The target is a ketopantoate reductase family protein from Bacteroidaceae.

Target sequence: MKILIYGAGVVGCTYGWQLSKAGCDVTVLVRNGQKEFVQKNGIHIICSDFREKVRKDTDIIFKPTVIDELSSNNDFEYIIVSTNKLQLSTILPSLSKSAGKANVVFFQNNWDVFTEIDKYLKPEQYFLLSPLWSEVEKKIKAYIVPFQV

Starting binder sequence: GDISIKIRGEVLADGGGRIEVETNDPELKADLEALFAEILSEEGHDRAVEHNKRLLAILERHGVPEDLQGEALAIVSFFLFLLHVAQKANQ

Backbone model:
């Protein structure tokens, strides 16, 4: 599965790292001028994970394929976008022209962004996901089903 | 009264899925079960955004608090995405 992480933000790179560990072919799109630095040094991921009742700390170097330009004839299956709402409207015009046939996966906490995304992408081309579960489980209990590829 | 919702989903390796709801509101339950049956139908696949919008409309119509709407959408949206990926892997 060929996946693009759109930008080198913390959320996107953390998901990219987890997807790479699961056997996905992960590429990270960085800003112009950052490619050589990120290629040389990798992406330093430091995180604490409390989801399994105990704290897990991670301190690793993630070294995905790095690009600084996206062509509309790309062969990515999924493009993951984890920008905030303000940045989303800024990137959508360029993203819609360069996504090609890839499915776009937006990580957003605001479900009202459908209106803005619909201006640029067809509903069949994108998914809108929340990056975080609610920590309050008294009224909603959620199970993330393990996915095997 | 206070609305409670529990949503639970399972995606199988063969591209099949199950999604269930427990709620103290019988009319909400009926509407959600109808939506889930449509999601799992042959014609329902690859319509994730439409299903998310319909889910939001159902939750708003029943007066579900906005934060619970967000949590339900998060669960269902991940289920829809995983279902899509699993079905694509079986083609």
């Amino acid at each position: 599965m060929k996946i693009l992480i759109y930008g080198a933000g913390v959320v996107g790179c953390t998901y990219g790292w987890q997807l790479s560990k699961a056997g996905c072919d992960v590429t990270v799109l960085v800003r112009n001028g950052q490619k050589e630095f990120v290629q040389k040094n990798g992406i330093h991921i430091i995180c604490s994970d409390f989801r399994e009742k105990v704290r897990k700390d991670t301190d690793i170097i993630f070294k995905p394929t790095v690009i600084d330009e996206l062509s509309s004839n790309n062969d990515f299956e999924y493009i993951i976008v984890s920008t905030n709402k303000l940045q989303l409207s800024t990137i959508l015009p360029s993203l819609s022209k360069s996504a090609g046939k890839a499915n776009v996966v937006f990580f957003q906490n605001n479900w009202d962004v459908f209106t803005e995304i619909d201006k640029y992408l067809k509903p069949e081309q994108y998914f809108l996901l929340s990056p975080l579960w609610s920590e309050v489980e008294k009224k909603i209990k959620a199970y993330i089903v393990p996915f095997q590829v | 009264g206070d609305i409670s919702i529990k949503i639970r989903g399972e995606v199988l390796a063969d591209g099949g899925g199950r999604i269930e709801v427990e709620t103290n509101d019988p009319e909400l339950k009926a509407d959600l079960e109808a939506l889930f049956a449509e999601i799992l139908s042959e014609e329902g696949h690859d319509r994730a955004v439409e299903h998310n919008k319909r889910l939001l409309a159902i939750l708003e119509r029943h007066g579900v608090p906005e934060d619970l709407q967000g949590e339900a959408l998060a669960i269902v949206s991940f289920f829809l995405f995983l279902l899509h990926v699993a079905q694509k892997a079986n083609q």

Every structure and every change in binding we discuss is a computed prediction, with nothing measured in the lab.

## Variant 1: Ala74Val/Ala86Gly

We begin in the binder's third helix, where Ala74 rests against the target's Ser130 and Ala86 just grazes its Phe147. Under Ala74Val/Ala86Gly, predicted binding is severely impaired, so the starting design remains our parent sequence.

The variant has no reliable placement on the target. Valine may crowd Ser130, and glycine may loosen the helix, but we cannot separate the two effects.

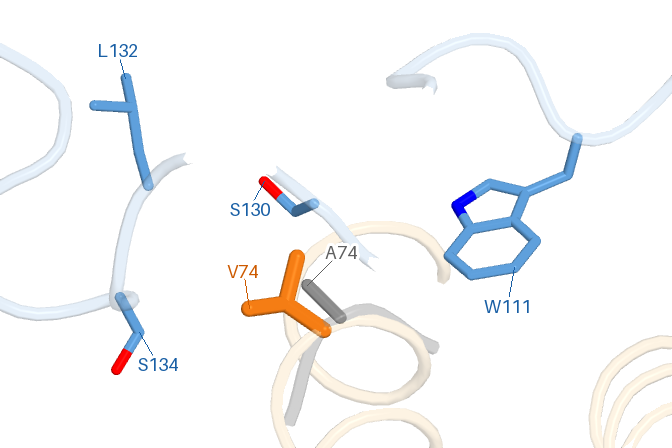
Ala74Val near the target's Trp111 and Ser130, with the old side chain in gray, the new one in orange and target residues in blue. Here and below, any dashes link polar atoms that lie close in one sampled model; the description keeps to bonds found in a majority of the models.

## Variant 2: Glu71Ala/Ala86Gly

Now Ala86Gly comes with Glu71Ala, in the same helix. The binder's Glu71 lies against the target's Ile140. Modelled binding deteriorates after these mutations, and neither is kept.

Neither new residue holds a steady contact with the target. Alanine is probably too short to reach Ile140, though the glycine, common to both variants so far, could also be responsible.

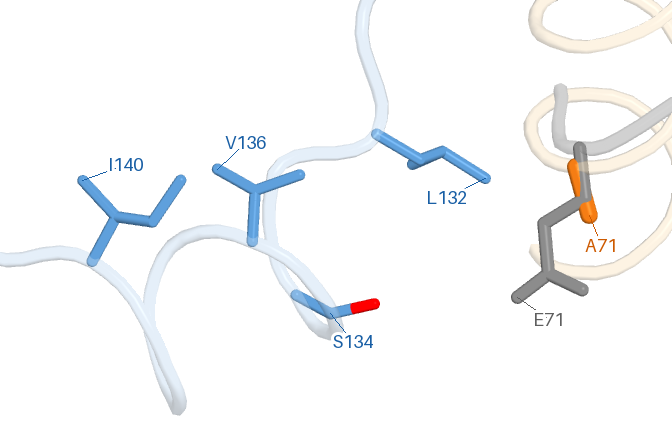
Glu71Ala with the target's Leu132, Val136 and Ile140.

## Variant 3: Leu68Phe

Leu68Phe changes a third-helix residue that leans on the target's Lys139. This binder is a weaker predicted hit than the parent sequence, so leucine stays.

Its position on the target is too uncertain to read contacts from. Perhaps a rigid ring fits less easily along the lysine than leucine does.

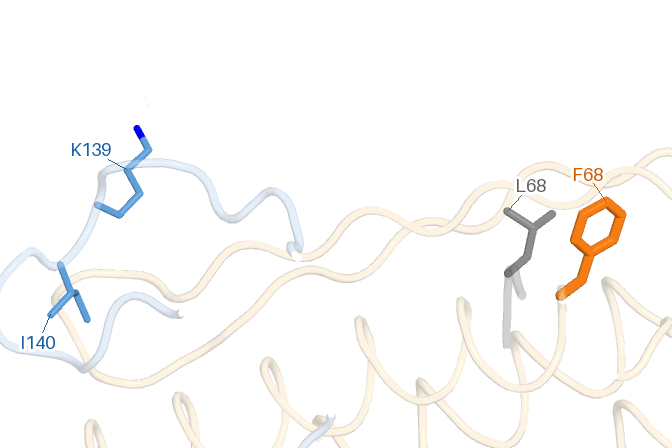
Leu68Phe beside the target's Lys139 and Ile140.

## Variant 4: Ile5Ser/Val85Leu

Ile5Ser/Val85Leu alters two separate regions. The binder's Ile5, in a loop, makes a backbone-to-backbone hydrogen bond with the target's Ile140, while Val85, in the third helix, touches the target's Phe147. The predicted binding outlook is positive, and both mutations enter the parent sequence.

The binder shifts, leaving Ser5 without a steady partner and Leu85 against the target's Tyr78. Leucine's longer reach may suit that ring, and it generally favors helices more than valine does, but either mutation could account for the gain.

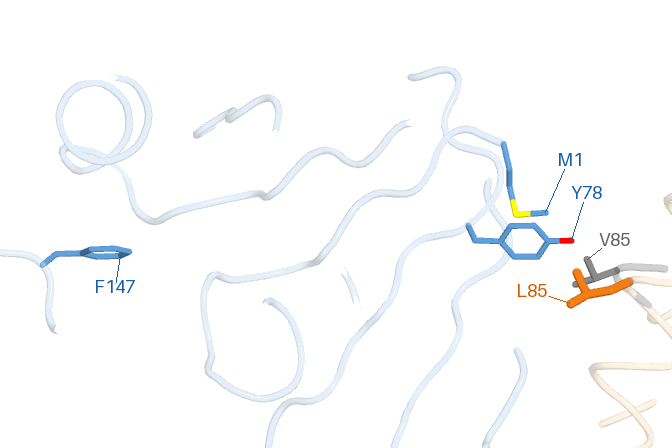
Val85Leu among the target's Met1, Tyr78 and Phe147.

## Variant 5: Val49Pro/His84Glu

In the binder's second helix, Val49 nestles among the target's Phe114, Pro123 and Tyr126. In the third, His84 hydrogen-bonds to the target's Tyr78 and lies against both that ring and Phe127. Swap in Val49Pro/His84Glu and we get a much weaker predicted binder, which we set aside.

No dependable bound arrangement emerges. Proline can distort a helix, and glutamate would bring a negative charge into aromatic surroundings, so both are plausible causes.

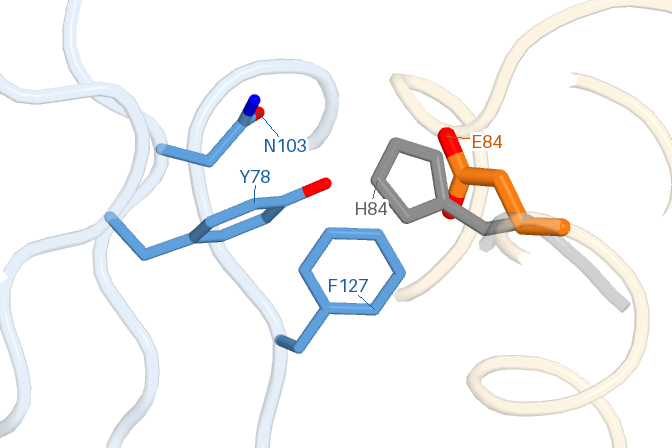
His84Glu, overlaid on the parent's pose, with the target's Tyr78, Asn103 and Phe127.

## Variant 6: Asp46Glu/His84Asn

Asp46Glu/His84Asn lengthens a binder loop residue that only brushes the target's Glu124, and again replaces the histidine beside the target's Tyr78 and Phe127. Computed binding is greatly impaired, and the parent sequence stands.

The prediction cannot place this variant with confidence. Asparagine can form hydrogen bonds but has no ring, which suggests that histidine's shape matters, although Asp46Glu may contribute.

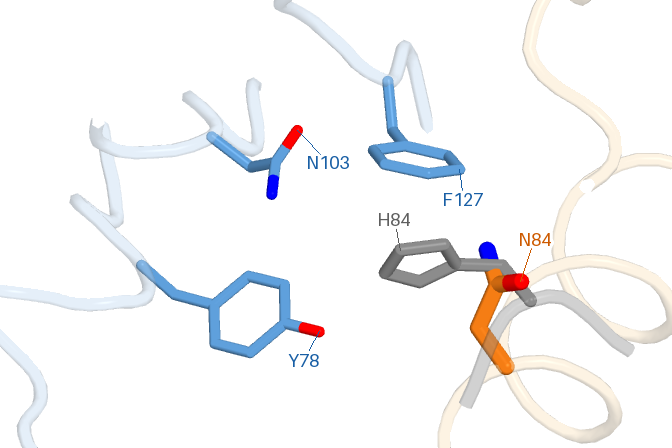
His84Asn, superimposed on the parent's pose, near the target's Tyr78, Asn103 and Phe127.

## Variant 7: Ser77Leu

Ser77Leu enlarges a small residue in the binder's third helix that sits against the target's Trp111. After this mutation, predicted binding deteriorates sharply, and we keep serine.

There is no trustworthy pose to inspect. A hydrophobic side chain beside tryptophan sounds attractive, but the helix probably lies too close to the target here to admit leucine.

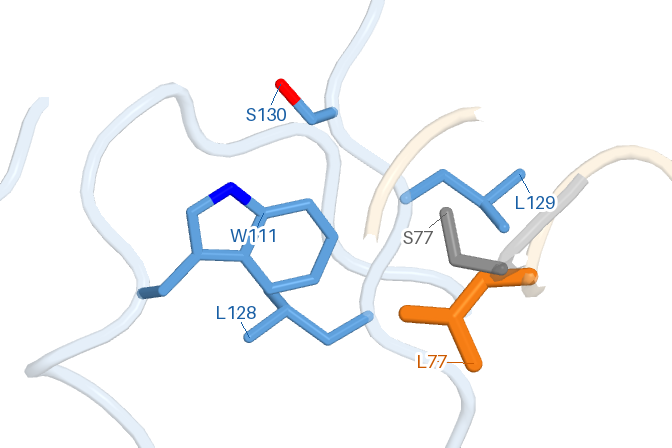
Ser77Leu, placed on the parent's pose, with the target's Trp111, Leu128 and Leu129.

## Variant 8: Val49Trp/Phe78Val

Val49Trp/Phe78Val enlarges the binder's valine among the target's Phe114, Pro123 and Tyr126, and shrinks a third-helix residue that skims the target's Leu129. The result is a far weaker predicted hit than the parent sequence, and it is dropped.

The variant finds no convincing position. Tryptophan may overfill the valine's site, while losing the phenylalanine might disturb the binder's own packing.

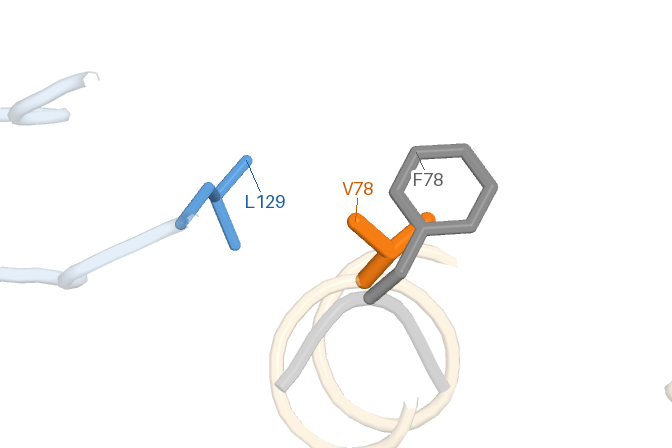
Phe78Val, overlaid on the parent's pose, beside the target's Leu129.

## Variant 9: Val49Trp/Asn52Met

Val49Trp returns, this time with Asn52Met. The binder's Asn52 is a helical turn from Val49, and both touch the target's Phe114. The computed binding outlook is strongly negative, so the parent sequence is unchanged.

Again the pose is uncertain. Tryptophan has now fared badly with different partners, which points toward crowding at position 49, though we have not seen it alone.

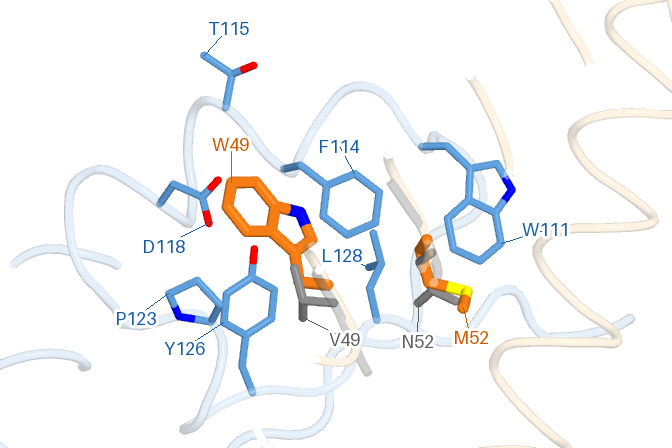
Val49Trp/Asn52Met, superimposed on the parent's pose, with the target's Phe114, Pro123 and Tyr126.

## Variant 10: His84Tyr

Here the binder's histidine changes by itself, at its contact with the target's Tyr78 and Phe127. Swap in His84Tyr and the binder ends up much weaker in the prediction, so histidine stays.

No reliable complex is modelled. An aromatic ring alone is apparently insufficient: tyrosine is longer, and probably cannot reproduce histidine's hydrogen bond to Tyr78 within the same space.

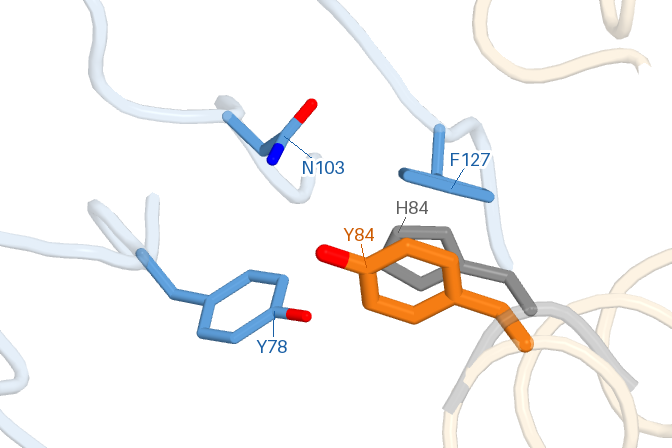
His84Tyr, placed on the parent's pose, among the target's Tyr78, Asn103 and Phe127.

## Variant 11: Val49Ile

Val49Ile adds one carbon to the binder side chain that meets the target's Phe114, Pro123 and Tyr126. Predicted binding is preserved under this mutation, and with no clear gain the parent sequence keeps valine.

Isoleucine retains those contacts and also reaches the target's Phe127. The site seems to tolerate a slightly larger branched side chain, but an added contact need not bring a benefit.

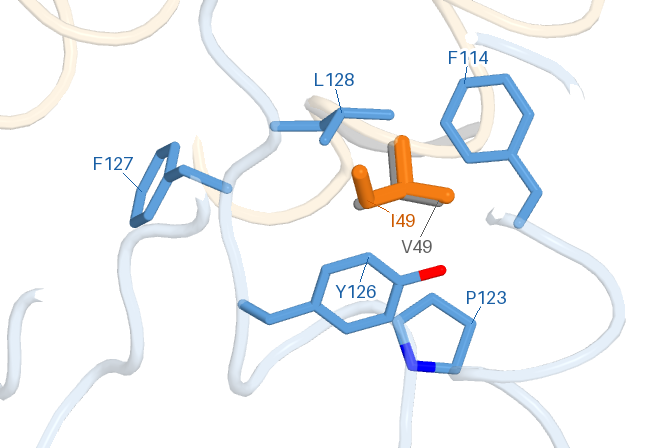
Val49Ile with the target's Phe114, Pro123, Tyr126 and Phe127.

## Variant 12: Leu73Ile

Leu73Ile moves the branch point of a third-helix side chain that rests on the target's Trp111. Modelled binding deteriorates, and the mutation is discarded.

Ile73 still touches Trp111, but the binder's Ser77 no longer does. Branching next to the backbone may change how the helix sits against the tryptophan, at the expense of the neighbor one turn along.

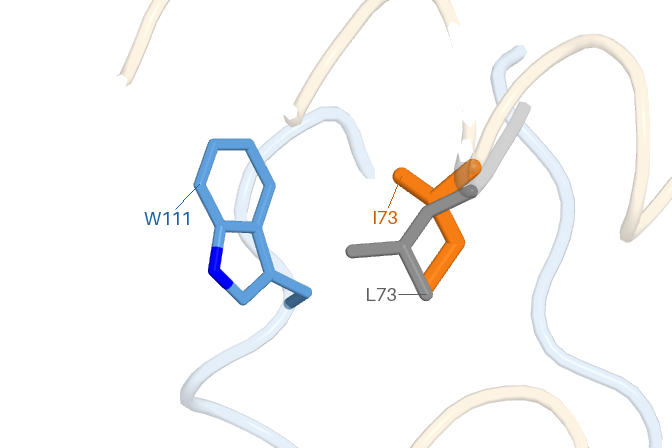
Leu73Ile against the target's Trp111.

## Variant 13: Asp46Asn

Asp46Asn removes the charge from the binder loop residue that lightly touches the target's Glu124. This binder is a stronger predicted hit, and it becomes the parent sequence.

The pose adjusts, and Asn46 hydrogen-bonds to the backbone of the target's Glu124 and Tyr126 while lying against Glu124 and Phe127. The amide probably helps by relieving repulsion from the glutamate, and it can donate hydrogen bonds, which a charged aspartate side chain cannot.

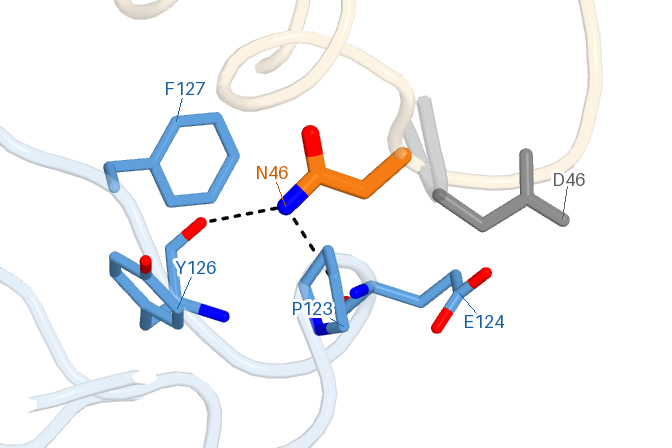
Asp46Asn near the target's Glu124, Tyr126 and Phe127.

## Variant 14: Ser77Arg/Phe81Arg

Ser77Arg/Phe81Arg changes neighboring turns of the binder's third helix. Ser77 meets the target's Trp111, and Phe81 sits on a patch formed by the target's Tyr78, Val105, Phe127 and Leu129. The predicted binding outlook is very poor, and neither arginine is kept.

The binder has no well-defined placement. Burying long, charged side chains against this hydrophobic surface is probably costly, though we cannot say how much each contributes.

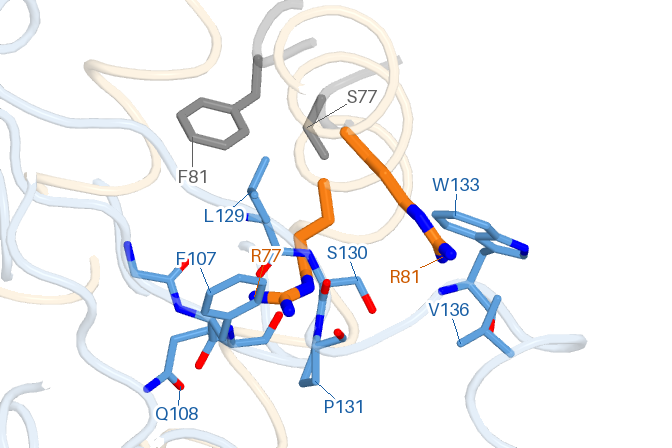
Ser77Arg/Phe81Arg, overlaid on the parent's pose, with the target's Phe107, Leu129, Ser130 and Trp133.

## Variant 15: Ser77Tyr

We stay with the binder's serine beside the target's Trp111. Put in Ser77Tyr and the expected result is a far weaker binder, so serine remains.

The new contacts cannot be assigned reliably. Leucine and tyrosine alone, and arginine in a pair, all give large predicted losses here despite their different chemistry, which suggests that size is the shared problem.

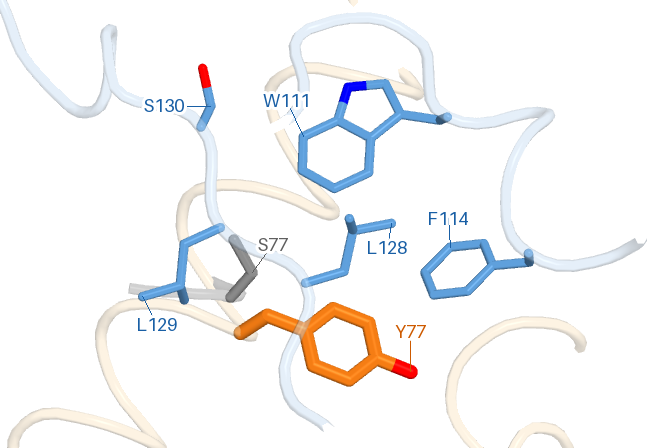
Ser77Tyr among the target's Trp111, Phe114 and Leu129.

## Variant 16: Leu73Met/Phe78Met

Leu73Met/Phe78Met puts two methionines in the binder's third helix. In the parent sequence, Leu73 touches the target's Trp111, and Phe78 now rests on its Leu129. Predicted binding is improved, and both mutations are carried forward.

The binder shifts again, with Met73 still on Trp111 and Met78 only grazing Leu129. The binder's Asn46 loses its hydrogen bonds to the target's backbone and its contact with Phe127. These contacts do not explain the gain. Flexible methionines may let the helix settle more comfortably, but neither can be credited individually.

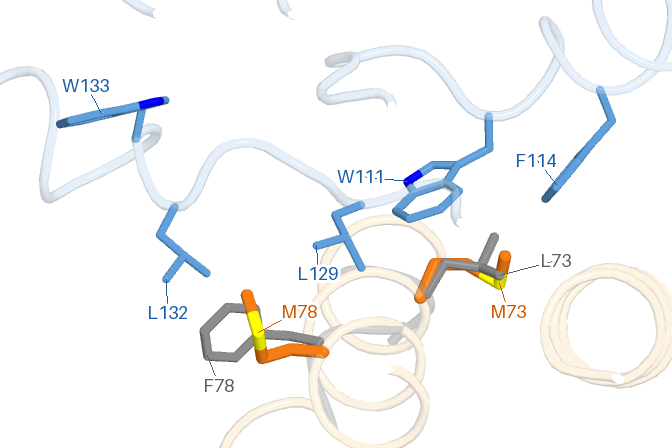
Leu73Met/Phe78Met with the target's Trp111, Phe114 and Leu129.

## What the predictions favor

That last variant is the best overall. It carries Ile5Ser/Asp46Asn/Leu73Met/Phe78Met/Val85Leu, has a confidently modelled interface, and is predicted to bind far better than the starting design.

Final binder sequence: GDISSKIRGEVLADGGGRIEVETNDPELKADLEALFAEILSEEGHNRAVEHNKRLLAILERHGVPEDLQGEAMAIVSMFLFLLHLAQKANQ

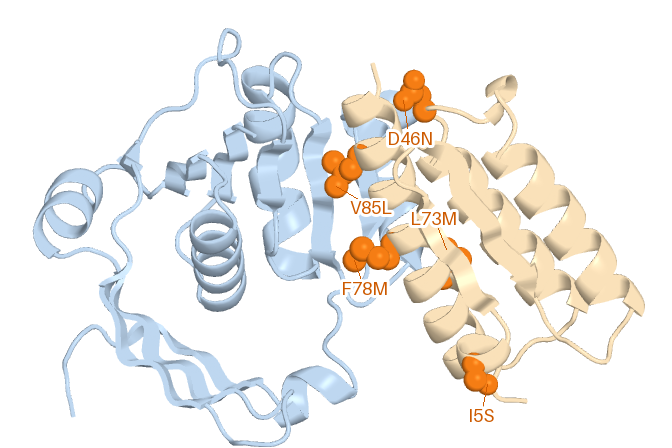
The whole final complex, with the target in pale blue, the binder in pale orange and side chains that differ from the start as orange spheres.

The predictions favor a binder that fits two helices closely against the target's largely aromatic surface. In the binder's second helix, position 49 suits valine or isoleucine, against the target's Phe114, Pro123 and Tyr126. Around it, Ala48 meets the target's Phe127, Asn52 and Lys53 meet its Phe114, and Lys53 forms a salt bridge with its Asp118. At binder position 46, neutral asparagine is preferred to aspartate, although its hydrogen bonds do not persist in the final design.

In the third helix, the favored arrangement has methionine or leucine at 73 and a small serine at 77, both against the target's Trp111. Phe81 provides a hydrophobic ring for the target's strands, His84 a compact ring that hydrogen-bonds to the target's Tyr78, and Leu85 further packing on that tyrosine. Lys88 adds a salt bridge to the target's Glu77.

The predictions argue against bulk at binder position 77, phenylalanine at 68, isoleucine at 73 and replacing His84. With less certainty, because these mutations come only in pairs, they also disfavor proline or tryptophan at 49, arginine at 81 and glycine at 86.